# Fitting a minibinder to an RNA methyltransferase-related protein

Let's begin with a histidine. It sits in a loop on our target, flanked by phenylalanines, on a surface rich in lysine. The target is an RNA 2-O ribose methyltransferase substrate binding domain-containing protein from Bacteroidota, and our sequence may cover just one domain of it.

Here is the target: MLSKSRVKYIQTLFHKKFRDEEKRFIIEGPKIINEFLLVSPRMIHEIFAKEEWIQSNGNVLHNIHNDKLTAVTDDDLKKISGLPSPNQVLAIIEKQEYIFPEVSGNENILMLDEIQDPGNMGTIIRIADWFGINKIVCSKTCADIYNPKVIQSTMGSILRVKVLYTDLLSWCKNHAFLPVYAATLHGTSIYEIANITPGIILMGNESKGIKPELHSLSTTKITIPRIGEAESLNAAIAAGIILSHITQKTVLR

And here is the starting minibinder, 84 residues long: MALTEEEMQELYNAAFELYDKAMDNDGEDEDDLKELKSLFKDFKKLYYKLKRNGVSHEHSDELDFMKKKIQIKIDSVAEYLARQ

Predicted complex (target, then binder):
């Protein structure tokens, strides 16, 4: 049974202010935690898990010290979980400091301007990972990648995708050697662009779109052709369609 | 009609203080349960005001978490006292 003070500490990490101060975040569920245990066990500060999960997962739990593993009750999980229904296991993870990697002219970079919905943010990160895009540059107004909903939506892709929060205009100017493909409702059809060279794929706010000053930096405005009457497409769905098309030549080489 | 960002932040901070006080409650007697219910009533007023005025996605998620945890604590304390 967790003490009152331990419960309170874990609960603080559901608030951005305290995640930033502690440099820690929460992950929940067997799938993502098993991936951290296999890939980055040193990031794990502590695991809180039901006894039956512990008994069933001894082979991956060898990757951490026993003092980092705490058995908890269903009532304990109910108090500390951010999920609608607790999912067996929760972990506190240390944020990893890293230098955002240098960008070459041979790779696609995903750039996000004010993606505010945590579900969209996390799903976009997972989509980027799926298509081998491991670098994302975000405006400071985008959802925090350590928001529990974002983490849940990434399904572990946060381990493989590097995210930089910065001033997008300045970043683009410092990387002017890359073409900028701005995703808009009124651009050139992605299906009419036969050979897209690697560059920046820029996506905007779910309702406002891309800021005007960023439009001026675009080399090409691209669009997914609309046939029906829908006013817009979900940002994560649009990212998937655009990235699938743009990366298809990479797979065929 | 529309609240400023500073007014929204002040309301969020007030909601957080009510939540923090609720989580610090000892939950040992009927007076504690009564206090929890009073804090929750005041918290819910701020919660709905913030939601109506378009609180950020980040703060909205944090408010939902706080609301759920206060309710869980109230239920737990009520169950404990009923077994006395």
């Amino acid at each position: 049974m967790l003490s009152k003070s331990r419960v309170k500490y874990i609960q603080t990490l559901f608030h951005k202010k305290f995640r930033d101060e502690e440099k820690r975040f929460i992950i929940e569920g067997p799938k993502i935690i098993n991936e951290f245990l296999l890939v980055s066990p040193r990031m794990i500060h502590e695991i809180f898990a039901k006894e039956e999960w512990i008994q069933s997962n001894g082979n991956v739990l060898h990757n951490i010290h026993n003092d980092k593993l705490t058995a908890v009750t269903d009532d304990d999980l109910k108090k500390i979980s951010g999920l609608p229904s607790p999912n067996q296991v929760l972990a506190i993870i240390e944020k990893q400091e890293y230098i955002f990697p240098e960008v070459s002219g041979n790779e696609n970079i995903l750039m996000l301007d004010e993606i505010q919905d945590p579900g969209n943010m996390g799903t976009i990160i997972r989509i980027a990972d799926w298509f081998g895009i491991n670098k994302i540059v975000c405006s400071k107004t985008c959802a925090d990648i350590y928001n529990p909903k974002v983490i849940q939506s990434t399904m572990g892709s946060i381990l493989r995708v590097k995210v930089l929060y910065t001033d997008l205009l300045s970043w683009c100017k410092n990387h002017a050697f890359l073409p900028v493909y701005a995703a808009t409702l009124h651009g050139t059809s992605i299906y009419e662009i036969a050979n897209i060279t690697p560059g920046i794929i820029l996506m905007g706010n779910e309702s406002k779109g891309i800021k005007p000053e960023l439009h001026s930096l675009s080399t090409t405005k691209i669009t997914i052709p609309r046939i029906g009457e829908a006013e817009s497409l979900n940002a994560a769905i649009a990212a998937g369609i655009i990235l699938s098309h743009i990366t298809q030549k990479t797979v065929l080489r | 009609m529309a609240l400023t960002e500073e007014e929204m932040q002040e309301l969020y901070n007030a909601a957080f203080e009510l939540y923090d006080k609720a989580m610090d409650n000892d939950g040992e007697d009927e007076d504690d349960l009564k206090e929890l219910k009073s804090l929750f009533k005041d918290f819910k007023k701020l919660y709905y005001k913030l939601k109506r005025n378009g609180v950020s996605h980040e703060h909205s998620d944090e408010l939902d978490f706080m609301k759920k945890k206060i309710q869980i604590k109230i239920d737990s304390v009520a169950e404990y006292l009923a077994r006395q």

Every structure and binding effect we discuss comes from computation, not from measurement.

Our histidine is the target's H15, and the binder surrounds it with Y12 and F16 from helix 1, and E62 and M66 from helix 3. Binder aspartates in and just after helix 1 face the target's K4 and K8, while helix 3 runs past target loops around G82, P118 and N147. In each trial, a script alters the best design so far, which we'll call the parent sequence.

## 1. F16V and D20E

What the F16V, D20E variant does to predicted binding, relative to the parent sequence, is reduce it sharply. In the parent, the binder's F16 rests against the target's H15 and F18, and its D20 forms a salt bridge with the target's K8. Both binder residues are in helix 1. Valine takes away the aromatic ring, while glutamate keeps the charge on a longer arm.

The variant cannot be placed reliably on the target, so we have no new contacts to inspect. With the changes arriving together, we can't divide the blame either. We stay with the starting design.

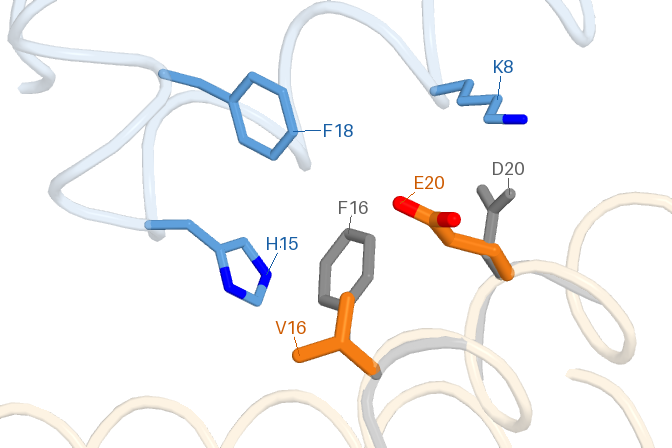
F16V and D20E are laid onto the parent's pose beside target K8, H15 and F18, with old side chains in gray, new ones in orange and target residues in blue. Here and below, any dashes link polar atoms that lie close in one sampled model; the description keeps to bonds found in a majority of the models.

## 2. F16S

Now the F16S variant: we drop it, because it is predicted to bind far worse. Serine is small and polar, with little to offer the rings of the target's H15 and F18, and again no trustworthy pose emerges. This time position 16 changes alone, so we can infer that the phenylalanine's broad, nonpolar face matters. Losing it could also be enough to explain the first trial.

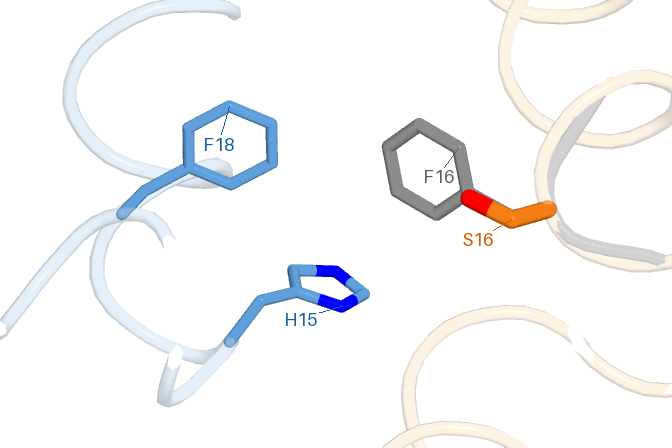
F16S is laid onto the parent's pose, next to target H15 and F18.

## 3. M23Q

M23Q in the binder is predicted to be on par with the parent sequence. The methionine, in helix 1, only grazes the target's K4 and Q11. Glutamine is of similar length but ends in an amide, and it makes a hydrogen bond to Q11.

Why no gain? One possibility is that both amides could just as well bond to water, so pairing them earns little. We keep the methionine.

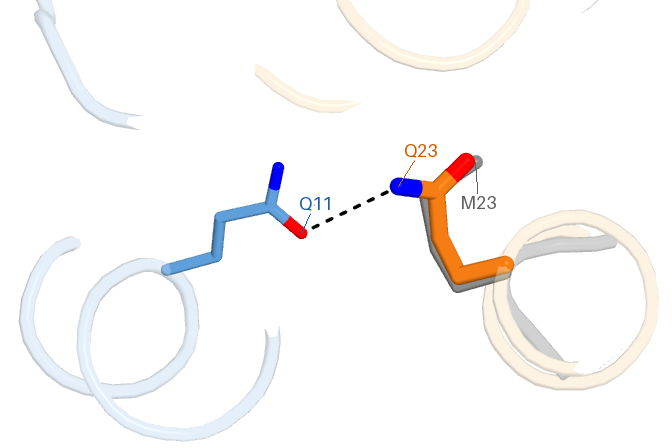
M23Q is shown with target Q11.

## 4. F65W

What F65W does to modelled binding is weaken it greatly. The binder's F65, on helix 3, nestles against the target's Q11, F14 and G82. Tryptophan keeps those neighbors and adds S81, so locally you might like what you see.

But look along the helix: the binder's H57 loses its contact with the target's P118. A plausible reading is that the double ring is too bulky here and nudges the helix out of place. The phenylalanine stays.

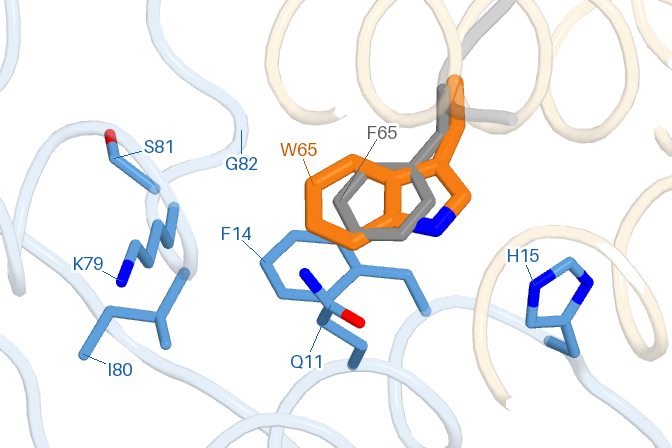
F65W is shown among target residues including Q11, F14, S81 and G82.

## 5. L18A and I72V

The L18A, I72V variant is a keeper, predicted to bind the target better. Both changes trim a hydrophobic side chain. Position 18, in the binder's helix 1, has no consistent contact with the target as either leucine or alanine. Position 72, in helix 3, just brushes the target's K78 as either isoleucine or valine.

The contacts don't explain this gain, and we can't assign it to either change. Both go into the new parent sequence.

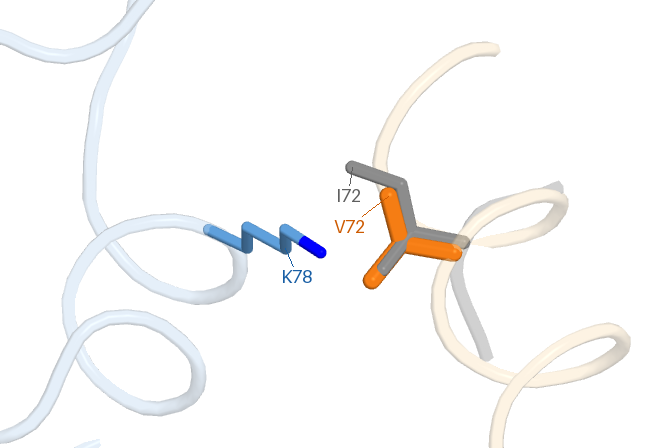
I72V is shown beside target K78.

## 6. H57Y

With H57Y, we likely have a better binder than the parent sequence, according to the prediction. Position 57 of the binder's helix 3 lies against the target's Q116, D117 and P118, both before and after the change.

Since the partners are the same, the difference may be in how well they are covered. Tyrosine has a larger, more hydrophobic ring than histidine, and aromatic faces sit well against proline. We carry Y57 forward.

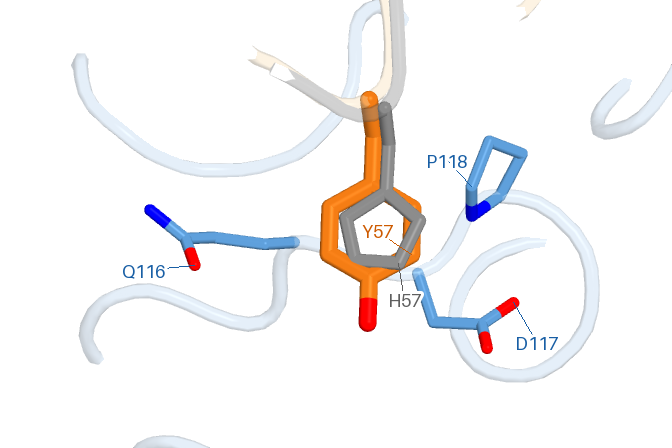
H57Y is shown against target Q116, D117 and P118.

## 7. M23Q

What M23Q does to predicted binding, relative to the present parent sequence, is reduce it. As before, the binder trades a glancing methionine contact with the target's Q11 for a hydrogen bond to it.

The same change was neutral earlier, and the contacts don't tell us why the two backgrounds differ. In neither does the added hydrogen bond bring a benefit, so M23 remains.

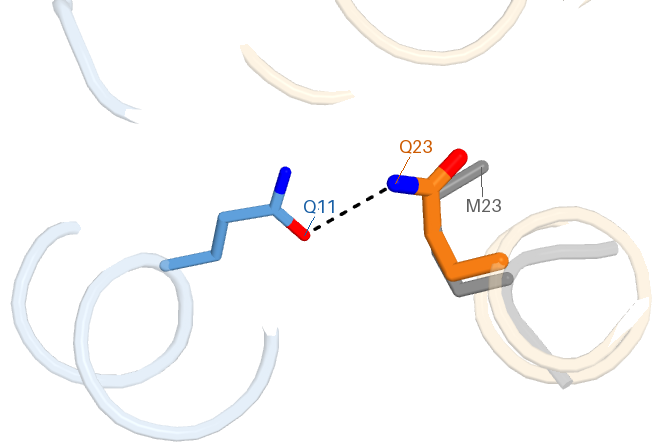
M23Q is shown in the updated parent, alongside target Q11.

## 8. D61Q

The D61Q variant is one to drop, with weaker binding expected. The binder's D61, on helix 3, hydrogen bonds to the target's N147, leans against its K149, and forms a salt bridge with that same lysine.

Glutamine preserves the hydrogen bond and the close contact, but it is neutral, so the salt bridge goes. That makes a fairly clean comparison, and it suggests that the negative charge itself is useful. We keep the aspartate.

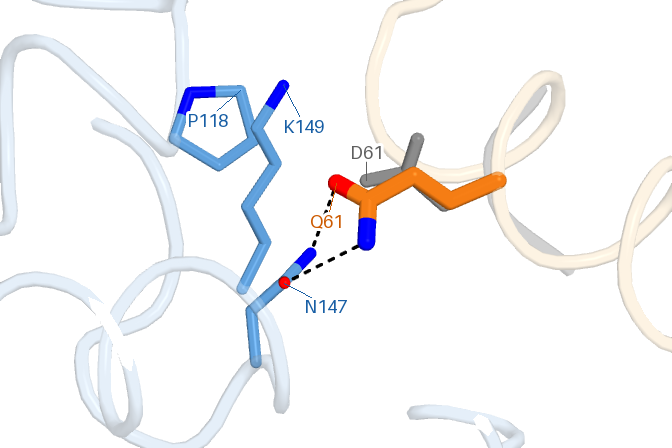
D61Q is shown with target P118, N147 and K149.

## 9. Y57N

Y57N gives what is predicted to be a much poorer binder than the parent sequence. The binder's tyrosine spreads across the target's Q116, D117 and P118. Asparagine gives up that coverage and instead makes a hydrogen bond to the backbone of Q116.

Apparently a small polar link cannot replace a ring here. That fits the step from histidine to tyrosine, where more ring surface helped. Y57 stays.

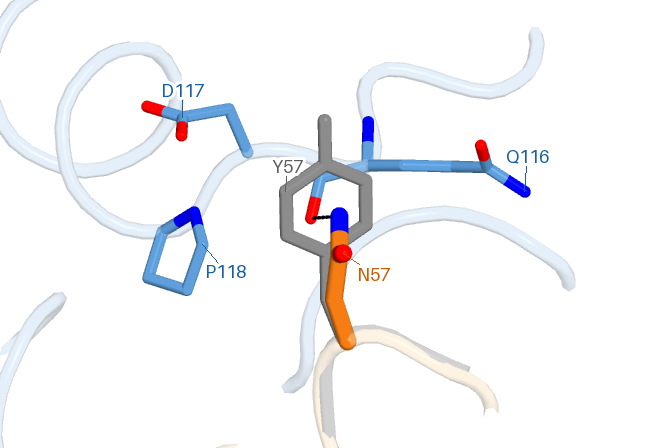
Y57N is shown next to target Q116, D117 and P118.

## 10. Y57D

What Y57D does to computed binding is cut it severely. The ring that covered the target's Q116, D117 and P118 is gone, and the model finds no dependable placement for the binder.

Aspartate would also put a negative charge near the target's D117. Repulsion may contribute, but neutral asparagine fared very poorly too, so the missing ring is the simpler shared explanation. The parent sequence is unchanged.

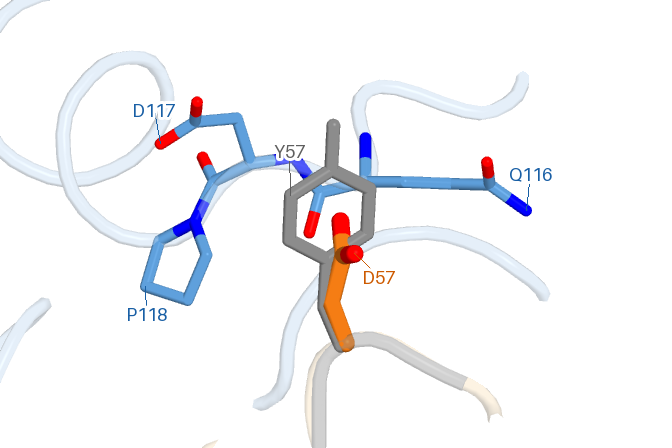
Y57D is laid onto the parent's pose, by target Q116, D117 and P118.

## 11. D24R

We drop the D24R variant, whose predicted binding is far worse. The binder's D24, in helix 1, forms a salt bridge with the target's K8. Arginine reverses the charge, leaving positive facing positive.

The disturbance reaches the neighboring loop, where the binder's D26 loses its salt bridge to the target's K4 and makes a backbone hydrogen bond to it instead. These lysines seem to want acidic partners.

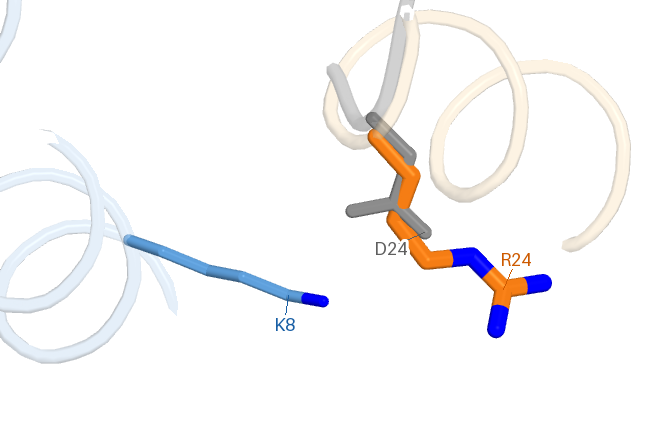
D24R is shown facing target K8.

## 12. Y57Q and D61A

Y57Q with D61A likely makes a far poorer binder, going by the prediction. Glutamine removes the binder's ring from the target's Q116, D117 and P118. Alanine, a turn along helix 3, removes the carboxylate that serves the target's N147 and K149.

No convincing pose results. Earlier trials point to a cost at each position, but this one can't tell us their shares. We keep Y57 and D61.

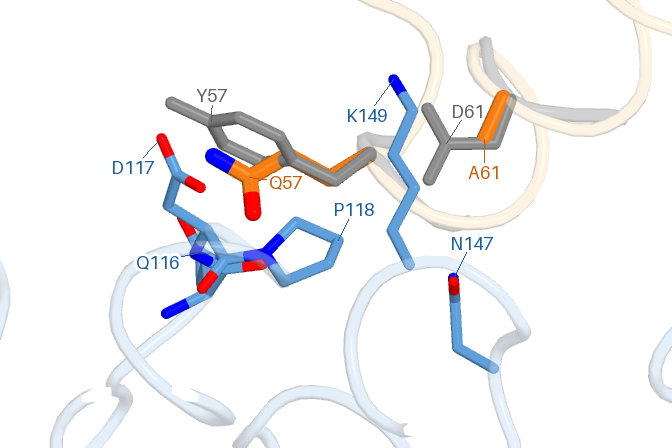
Y57Q and D61A are laid onto the parent's pose, with target Q116, D117, P118, N147 and K149.

## 13. Y12L and D26S

What the Y12L, D26S variant does to expected binding is lower it a great deal. In the current parent, Y12 of the binder's helix 1 only skims the target's H15, and leucine makes no lasting contact. In the binder's loop, serine replaces D26's salt bridge to the target's K4 with a backbone hydrogen bond.

Now notice the residues in between. The binder's F16 loses the target's H15 and F18, and its D20 loses the salt bridge to K8. Helix 1 appears to loosen its hold, though either change, or both, could be responsible. Neither is kept.

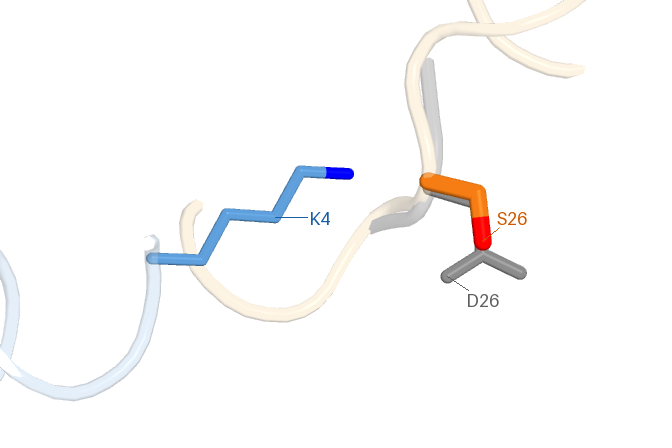
D26S is shown near target K4.

## 14. F65Y

The F65Y variant is one we keep, since it is modelled to bind better. The binder's ring still sits against the target's Q11, F14 and G82, but it now also touches I80 and hydrogen bonds to that residue's backbone.

Tyrosine adds only a hydroxyl, which seems to reach a partner without the bulk of tryptophan. And unlike asparagine at position 57, it gains a hydrogen bond while keeping the ring. Y65 joins the parent sequence.

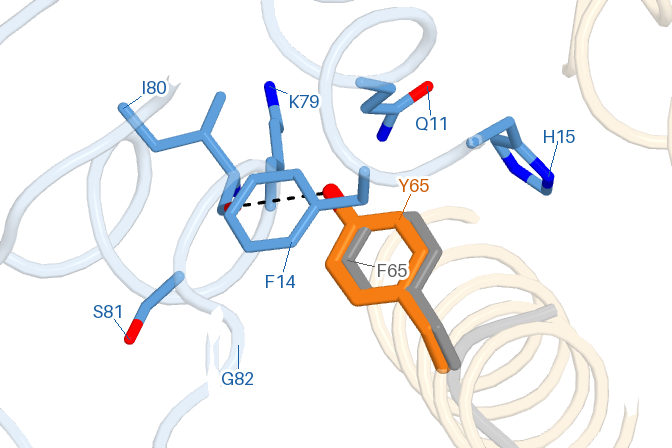
F65Y is shown among target residues including Q11, F14, I80 and G82.

## 15. Y65A

Y65A in the binder is predicted to bind much more poorly than the parent sequence. A methyl group cannot stand in for a ring that touches the target's Q11, F14, I80 and G82, nor can it hydrogen bond to the I80 backbone. The variant has no reliable docked position.

Together with the tryptophan result, this suggests a space best filled by a single aromatic ring. We retain the tyrosine.

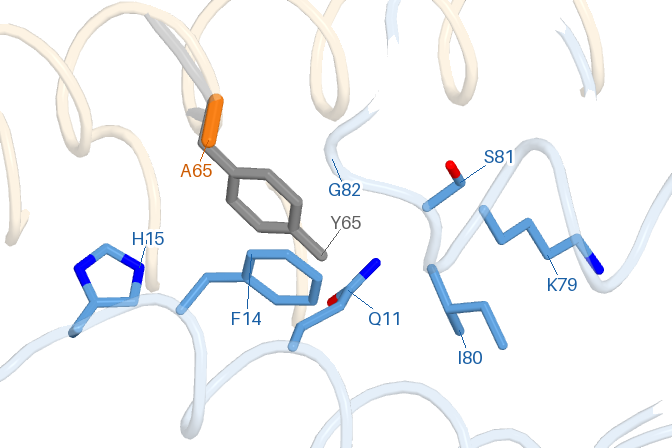
Y65A is laid onto the parent's pose, among target residues including Q11, F14, I80 and G82.

## What this target wants

Our best design carries L18A, H57Y, F65Y and I72V. It is predicted to bind far better than the starting design, and its interface is modelled with confidence.

Here is its sequence: MALTEEEMQELYNAAFEAYDKAMDNDGEDEDDLKELKSLFKDFKKLYYKLKRNGVSYEHSDELDYMKKKIQVKIDSVAEYLARQ

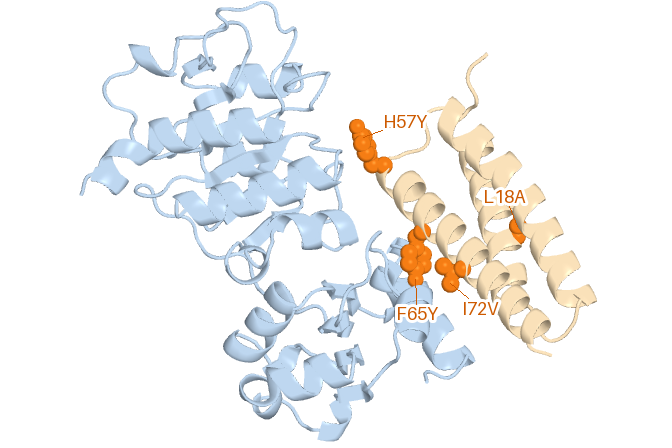
The final complex is shown with the target in pale blue, the binder in pale orange, and side chains that differ from the start as orange spheres.

So what should you take away? The predictions favor aromatic rings at binder positions 16, 57 and 65. Phenylalanine at 16 meets the target's H15 and F18. Tyrosine at 57 covers the target's Q116 through P118, and tyrosine at 65 fits beside its Q11, F14 and G82 while bonding to the I80 backbone.

Around those rings, the predictions favor acids opposite the target's lysines, most clearly binder D24 facing K8 and D61 facing K149. The binder's D20 and D26 follow the same pattern, with K8 and K4, though neither is changed alone. Its E58, E62, M66 and K69 also contact the target but remain untested, and A18 and V72 help as a pair for reasons we can't see.

Finally, the predictions argue against small side chains in place of the rings, tryptophan at 65, a positive charge at 24 and loss of the charge at 61. An extra hydrogen bond alone, as at 23, earns nothing. The one that comes with a predicted gain is added to a ring that already fits.